# Minibinder design review: a Bacillaceae DUF370 protein

The target was a DUF370 domain-containing protein from Bacillaceae, possibly represented here by a single domain.

Target sequence: MYLHIGEEVMVRASKVIAIFDRRLLQSDWRANLPEAAQKSIKNISKHDVKSVVITEQTIYLSPLASTTLKKRMDASLEDLLN

Starting minibinder, 92 residues: MSVNELILEKVKEKYGEKREEFAEILLEYAVELQFQDENGNIIVLGLKEENGKYRGTVLDKDGNVADEEIDDEEFLDELISNFVDRMMRVFQ

Computed backbone of the complex, before any changes:
Amino acid sequence: MYLHIGEEVMVRASKVIAIFDRRLLQSDWRANLPEAAQKSIKNISKHDVKSVVITEQTIYLSPLASTTLKKRMDASLEDLLN
Amino acid sequence: MSVNELILEKVKEKYGEKREEFAEILLEYAVELQFQDENGNIIVLGLKEENGKYRGTVLDKDGNVADEEIDDEEFLDELISNFVDRMMRVFQ
């Protein structure tokens, strides 16, 4: 099961830890990251960053709104329920 | 206690106050938190209901999905602990 998080990027749903709203970007969240974690950040947005997706391997800066990603994740679970 | 408060307590317990402060910043803006049990089943926790239990949607490795009430304190503690470890590992 894969989640589309913007552009041509797909991540395994089981690797997703959390999805954050764009307002996180206005906080000091990056200043508190160790250097290794900062190197794991991948900006996949061509324009505005609208959400942050944390996976086990990569922190994605996504062009999709956090509510859109939540709906996609919830819809994938609903499809499995039938 | 809310799921966020359970997470913050566990972060403080296992990783200390500095990591708790960091987690508090993140959780303020969290839209989706994805938990896993020891077998790798995916669990999404809802709000605490008035009866003191949590609503969870569980996806097992076989692709079965169920909506369950979670009232087992040991199981909930394991979910929170595992989530905290997974999250903090990203920020190692």

The site centred on target strand Ile17 to Phe20, which paired with the binder's first strand. Target Leu24, Trp29, Leu33, Ile54 and Ile59 lay toward the binder's helices, while target Ser66 to Leu81 faced its sheet.

All structures and binding outcomes here came from computation, not experiment. Each design was compared with the reference, the best design up to that point, and its substitutions were carried forward only where stated.

## 1. L26R+R86W

Binder Leu26 rested against target Phe20 and Leu24. Binder Arg86 touched target Ile17, hydrogen-bonded to the Val16 backbone and formed a salt bridge with Glu56.

The design was far less likely to bind, by the model, and could not be placed reliably on the target. Putting a charge against hydrophobic residues and removing a salt bridge were both plausible causes.

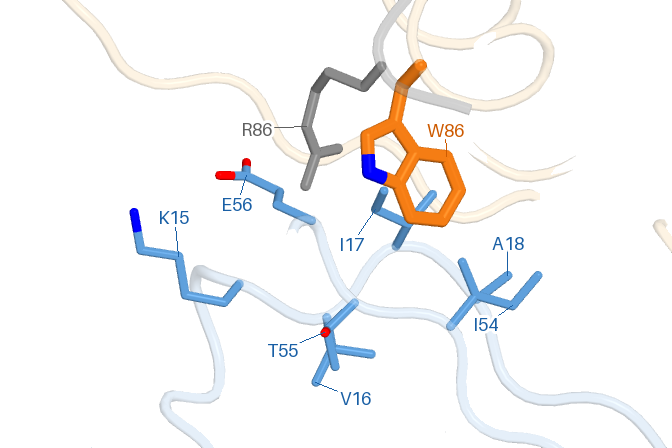
R86W laid onto the earlier pose near target Val16, Ile17 and Glu56, with the old side chain gray, the new one orange and target residues blue. The close-ups each come from a single predicted structure, whose polar contacts are dashed; the description keeps to bonds found in a majority of the models.

## 2. Y29R+V31K

Binder Tyr29 lay against target Arg23 and Leu24, and binder Val31 against target Asp21, Ser66 and Lys70.

Predicted affinity fell. Both positions kept their backbone hydrogen bonds, and binder Lys31 touched target Ser66, Thr67 and Lys70. The added positive charges may have been unwelcome beside target Arg23 and Lys70.

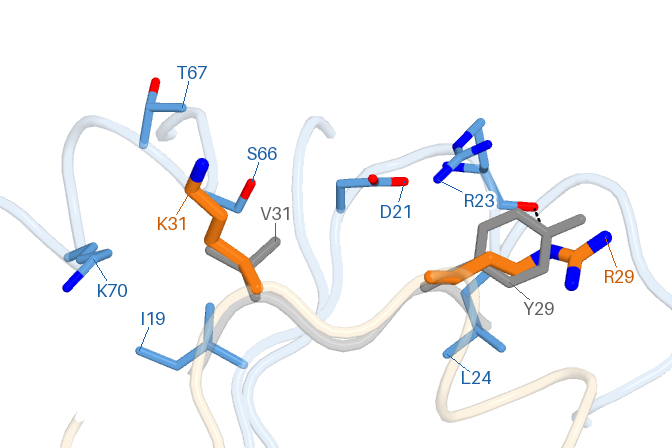
V31K and Y29R with target Asp21, Arg23, Ser66 and Lys70.

## 3. I25T+Y29R

Binder Ile25 grazed target Leu24, Ser27, Trp29 and Asn32, next to where binder Tyr29 met target Arg23 and Leu24.

This design was expected to be a much weaker binder. Its Arg29 preserved the tyrosine's contacts, but its Thr25 only brushed target Ser27, and binder Gln34 lost hydrogen bonds to target Ala13 and Val16. Since design 2 shared Y29R and suffered less, losing hydrophobic surface at position 25 probably added a cost.

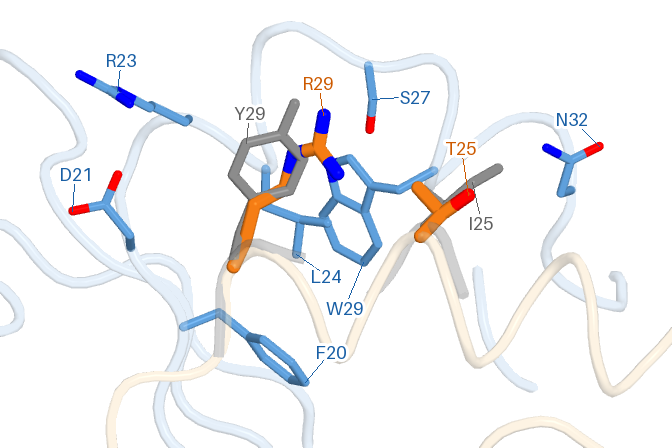
Y29R and I25T with target Arg23, Leu24, Ser27 and Trp29.

## 4. Y29F+A30M+E32D+F91D

Binder Tyr29 contacted target Arg23 and Leu24, binder Ala30 touched target Phe20, and binder Glu32 formed a salt bridge with target Lys70. Binder Phe91 sat among target Leu33, Ile54 and Ile59.

The combination was predicted to be severely damaging, and no dependable bound structure emerged. Aspartate in a hydrophobic patch was the likeliest cause, though it was not tested alone.

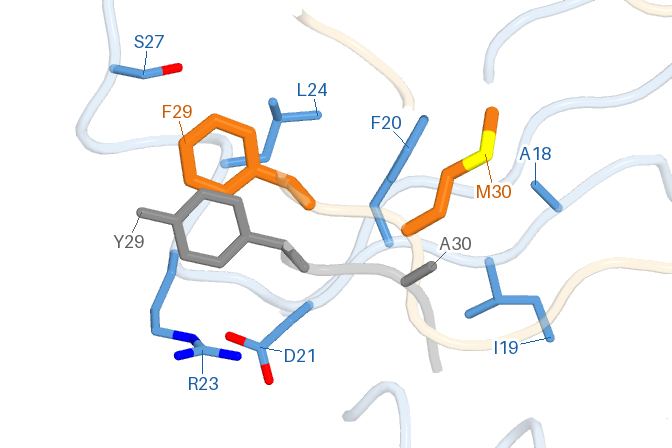
Y29F and A30M with target Phe20, Arg23 and Leu24.

## 5. Y29Q+V31S

Binder Tyr29 and Val31 made backbone hydrogen bonds to target Asp21 and Ile19, respectively, and the valine also touched target Asp21, Ser66 and Lys70.

Predicted affinity was lower. The backbone bonds survived, and binder Gln29 added a hydrogen bond to target Arg23, but binder Ser31 lay only against target Ile19. The new bond may not have repaid the loss of nonpolar surface.

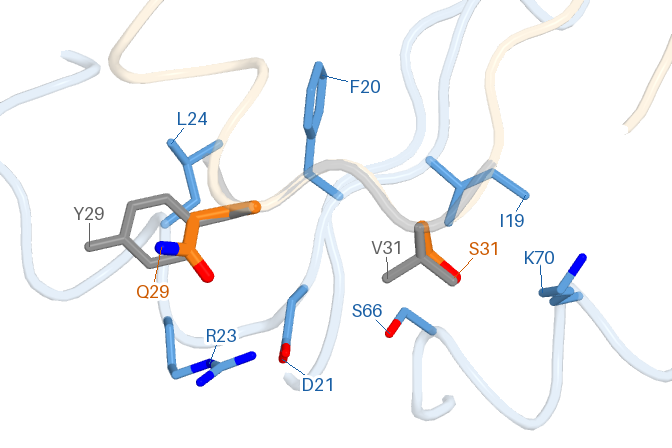
Y29Q and V31S with target Ile19, Arg23, Ser66 and Lys70.

## 6. A30I+V65Y

Binder Ala30 faced target Phe20, while binder Val65, on the fifth strand, met target Leu80 and Leu81.

The design was less likely to bind, by the model. Binder Ile30 still touched target Phe20, and binder Tyr65 reached target Leu77, Glu78 and Leu81. Elsewhere, binder Arg86 lost its hydrogen bond to target Val16. The mix of gains and losses gave no clear explanation.

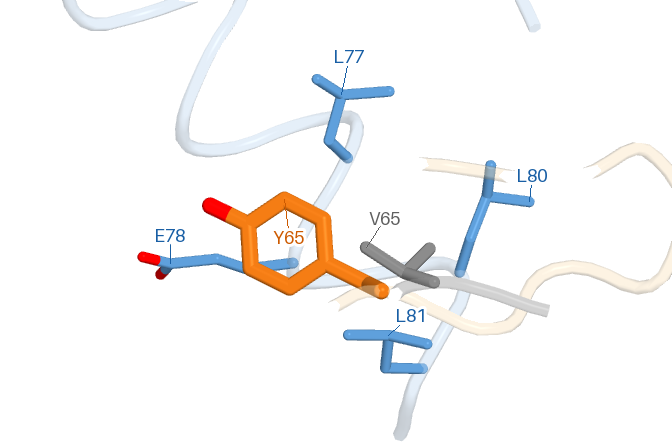
V65Y with target Leu77, Glu78, Leu80 and Leu81.

## 7. F22L+F91L

Binder Phe22, on the second helix, touched target Asn32 and Leu33. Binder Phe91, on the third, touched target Leu33, Ile54 and Ile59.

Predicted affinity rose, and this design became the reference. Binder Leu22 kept both contacts, whereas binder Leu91 only skimmed the surface. Binder Ile25 and Leu26 now reached target Trp29, suggesting that the smaller side chains let the second helix settle against that ring.

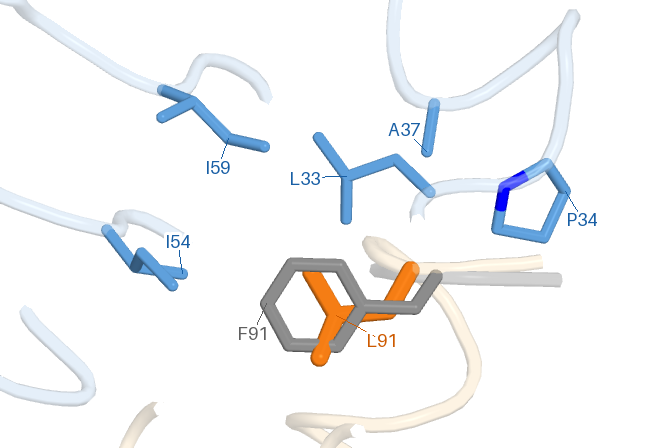
F91L with target Leu33, Ile54 and Ile59.

## 8. I25W+L33A

Binder Ile25 leaned on target Trp29, and binder Leu33 made only glancing contact with target Ile17 and Ala18.

The pair was predicted to be tolerated, with no clear gain, so the reference stayed. Binder Trp25 spread over target Leu24, Trp29 and Asn32, while binder Ala33 remained peripheral. Contacts lost by binder Leu22 and Leu26 may have offset the larger ring's reach.

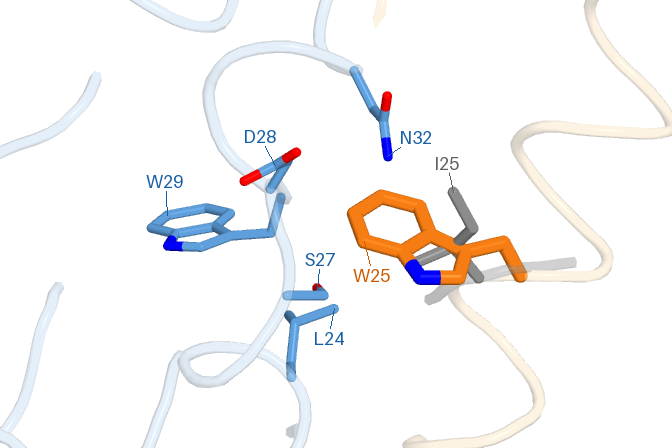
I25W with target Leu24, Trp29 and Asn32.

## 9. Y29N+A30L

In the loop before the binder's first strand, Tyr29 covered target Arg23 and Leu24, and Ala30 met target Phe20.

Predicted affinity fell sharply. Both new residues kept the same partners, so the local contacts did not explain the drop. Binder Ile42 lost touch with target Ala13 and Ser14, perhaps because the altered loop shifted the sheet.

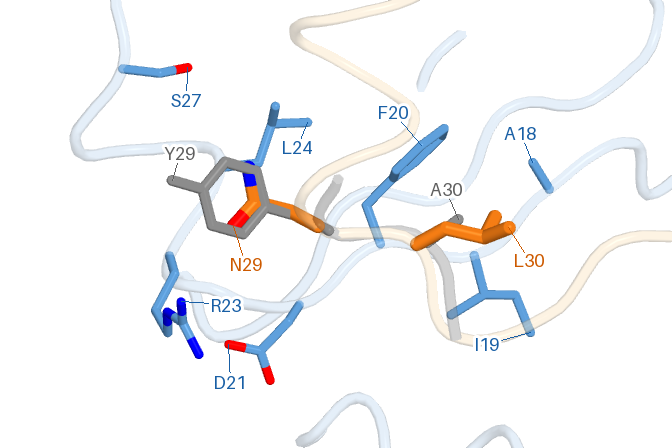
Y29N and A30L with target Phe20, Asp21, Arg23 and Leu24.

## 10. I25T+F83Y+V90H+L91W

Binder Ile25 touched target Trp29. On the binder's third helix, Phe83 met target Ile17, Val90 met target Glu56 and Ile59, and Leu91 grazed the patch around target Leu33.

The result was expected to be a weaker binder. Binder Tyr83, His90 and Trp91 gained hydrogen bonds to the target backbone at Ile17, Thr55 and Trp29, respectively. However, binder positions 25 and 26 both lost contact with target Trp29. That loss, and the cost of stripping water from polar groups, may have outweighed the new bonds.

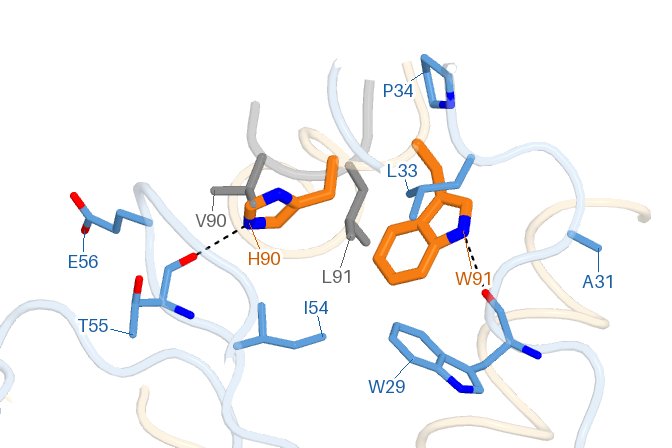
V90H and L91W with target Trp29, Leu33, Ile54 and Thr55.

## 11. Y29F+Q34N+L59F+D67G

Binder Tyr29 touched target Arg23 and Leu24, and binder Gln34 hydrogen-bonded to the target backbone at Ala13, Val16 and Ile17. Binder Leu59 met target Met1 and Leu77, while binder Asp67 had no lasting contact.

Predicted affinity was essentially unchanged, and the reference stayed. Binder Phe29 kept the tyrosine's contacts, suggesting that the hydroxyl was dispensable. Binder Asn34 retained the bonds to target Val16 and Ile17, and binder Phe59 still met target Leu77.

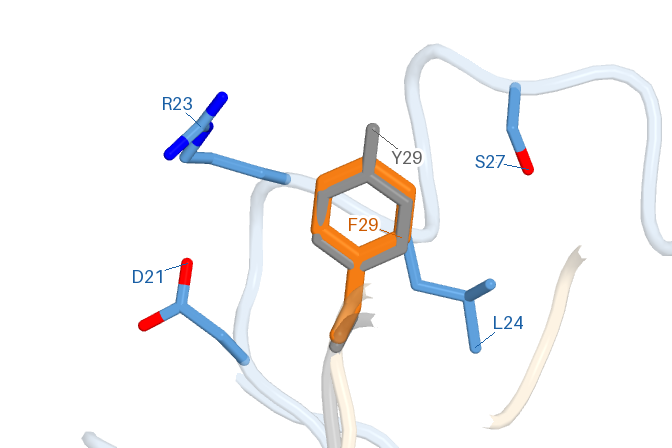
Y29F with target Asp21, Arg23 and Leu24.

## 12. R19M+L33P

Binder Arg19 lay against target Pro34, and binder Leu33 brushed target Ile17 and Ala18.

The pair was predicted to be advantageous and entered the reference. Neither new side chain made much contact, so the benefit was probably indirect. Binder Val31 reached target Phe20, binder Leu45 reached target Leu77, and binder Arg86 gained a hydrogen bond to the target Ser14 backbone, although the salt bridge to target Lys70 disappeared.

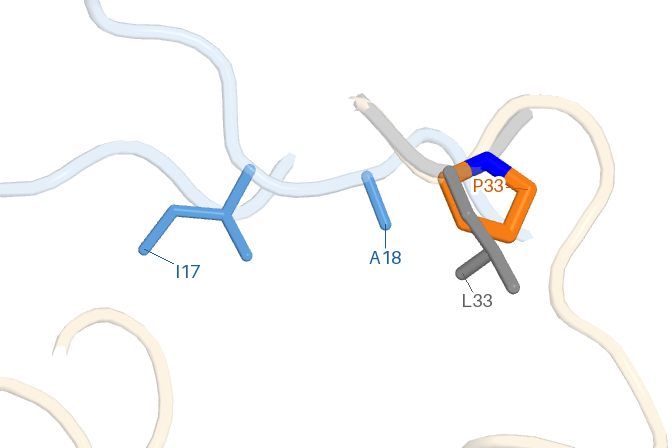
L33P with target Ile17 and Ala18.

## 13. L22F+Q34E+I43P+L45I

Binder Leu22 touched target Asn32 and Leu33, and binder Gln34 bonded to the target backbone. On the binder's second strand, Ile43 met target Ser14 and Leu45 met target Leu77.

Predicted affinity was far lower. Binder Glu34 kept its backbone pairing with target Ile17 but lost the bonds to target Ala13 and Val16, probably because a carboxylate cannot donate hydrogen bonds. Binder Pro43 lost contact and may have distorted its strand. Binder Ile45 shifted to target Leu81, while binder Phe22 kept the leucine's partners.

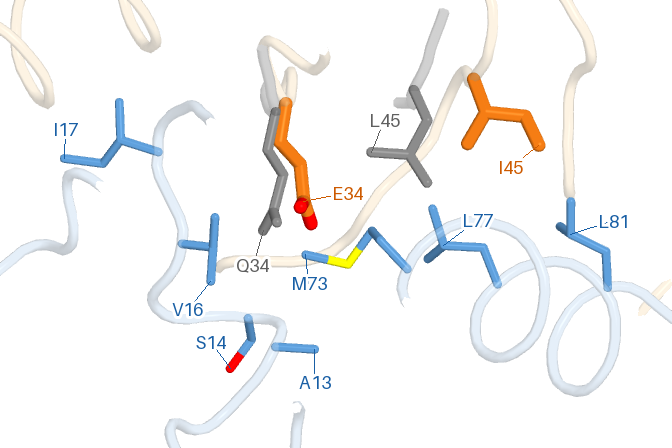
Q34E and L45I with target Ala13, Val16, Leu77 and Leu81.

## 14. V31D+Q34E

Binder Val31 and Gln34 paired with the target backbone at Ile19 and Ile17, respectively. The valine also touched target Phe20, Asp21 and Lys70.

The design was much less likely to bind, by the model. Binder Asp31 kept its pairing and hydrogen-bonded to target Ser66, but binder Glu34 lost every hydrogen bond to the target. A second large drop involving Q34E pointed to the missing amide as a likely cause.

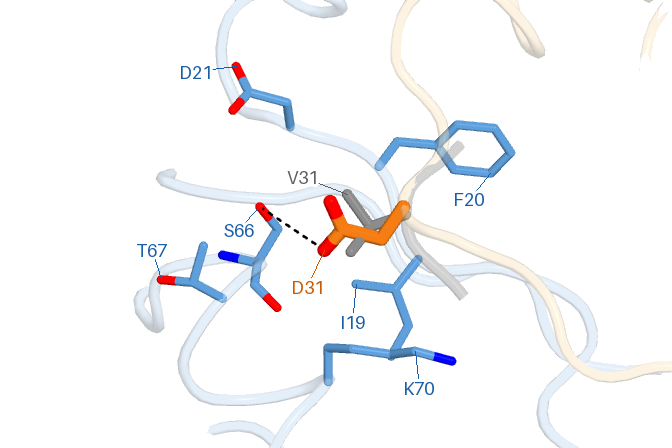
V31D with target Ile19, Asp21, Ser66 and Lys70.

## 15. A30F+V31D+P33L+M87L

Binder Ala30 and Val31 both touched target Phe20, with the valine also meeting target Asp21 and Lys70. Binder Pro33 and Met87 lightly brushed target Ile17.

This design was expected to be a stronger binder and became the reference. Binder Phe30 lay against target Phe20, binder Leu87 engaged target Ile17 and Ile54, and binder Leu33 stayed peripheral. Binder Asp31 hydrogen-bonded to target Ser66 despite the nearby charge of target Asp21. Better hydrophobic packing may have driven the gain, though no substitution was isolated. The presence of V31D here further implicated Q34E in design 14.

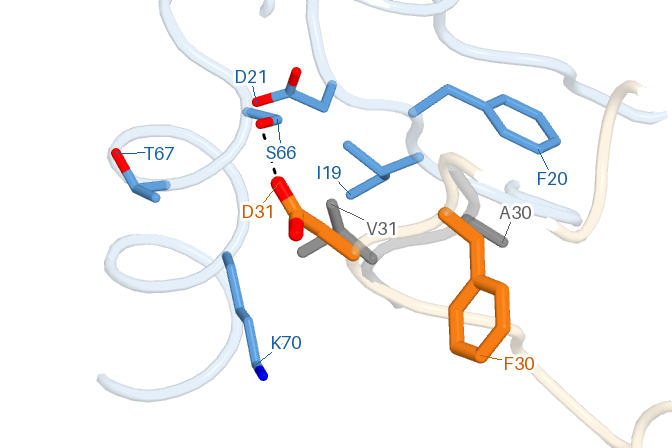
V31D and A30F with target Phe20, Asp21 and Ser66.

## 16. L26V+L45Y

Binder Leu26 nestled among target Phe20, Leu24 and Trp29, while binder Leu45 skimmed target Met73, Leu77 and Leu80.

The pair was predicted to be highly damaging. Binder Val26 reached only target Phe20, and binder Tyr45 met target Asp74 and Leu77 as binder Ile43 and Lys61 lost hold of target Leu81. Valine was probably too short for its pocket, and tyrosine may have displaced the target's tail.

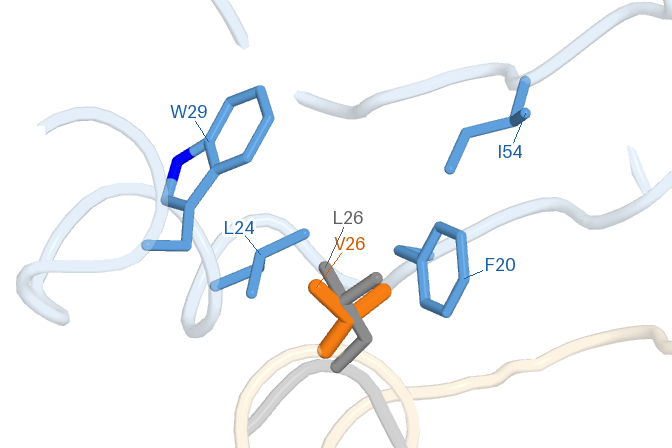
L26V with target Phe20, Leu24 and Trp29.

## The best design

Design 15 was the best overall, with far higher predicted affinity than the start. It carried R19M+F22L+A30F+V31D+M87L+F91L, binder position 33 having returned to leucine.

Final sequence: MSVNELILEKVKEKYGEKMEELAEILLEYFDELQFQDENGNIIVLGLKEENGKYRGTVLDKDGNVADEEIDDEEFLDELISNFVDRLMRVLQ

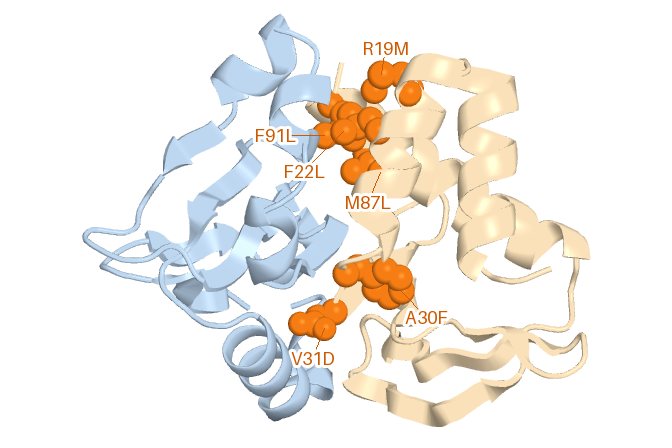
The final complex, with the target pale blue, the binder pale orange and side chains that differ from the start as orange spheres.

## What this target wants from a binder

The predictions favored backbone pairing from binder positions 29, 31, 32 and 34 to target Asp21, Ile19 and Ile17. Position 34 was best served by an amide, glutamine or asparagine, able to donate hydrogen bonds to the target backbone. Tyrosine or phenylalanine suited position 29, and position 31 accommodated valine or an aspartate reaching target Ser66.

Around that strand, the predictions favored well-fitted hydrophobic side chains: leucine at binder position 26, isoleucine or tryptophan at 25 against target Trp29, and, in combination, phenylalanine at 30 with leucines at 22, 87 and 91. The best design also kept binder Arg86 against target Glu56, and binder Ile43, Leu59 and Val65 against the leucines near the target's end.

The predictions argued against designs with a charge at binder position 26 or 91, a shorter side chain at 26, threonine at 25, nonaromatic polar residues at 29, or glutamate at 34. Each was tested alongside other substitutions, so these cautions are inferences. Extra hydrogen bonds did not raise predicted affinity when they came at the expense of hydrophobic fit.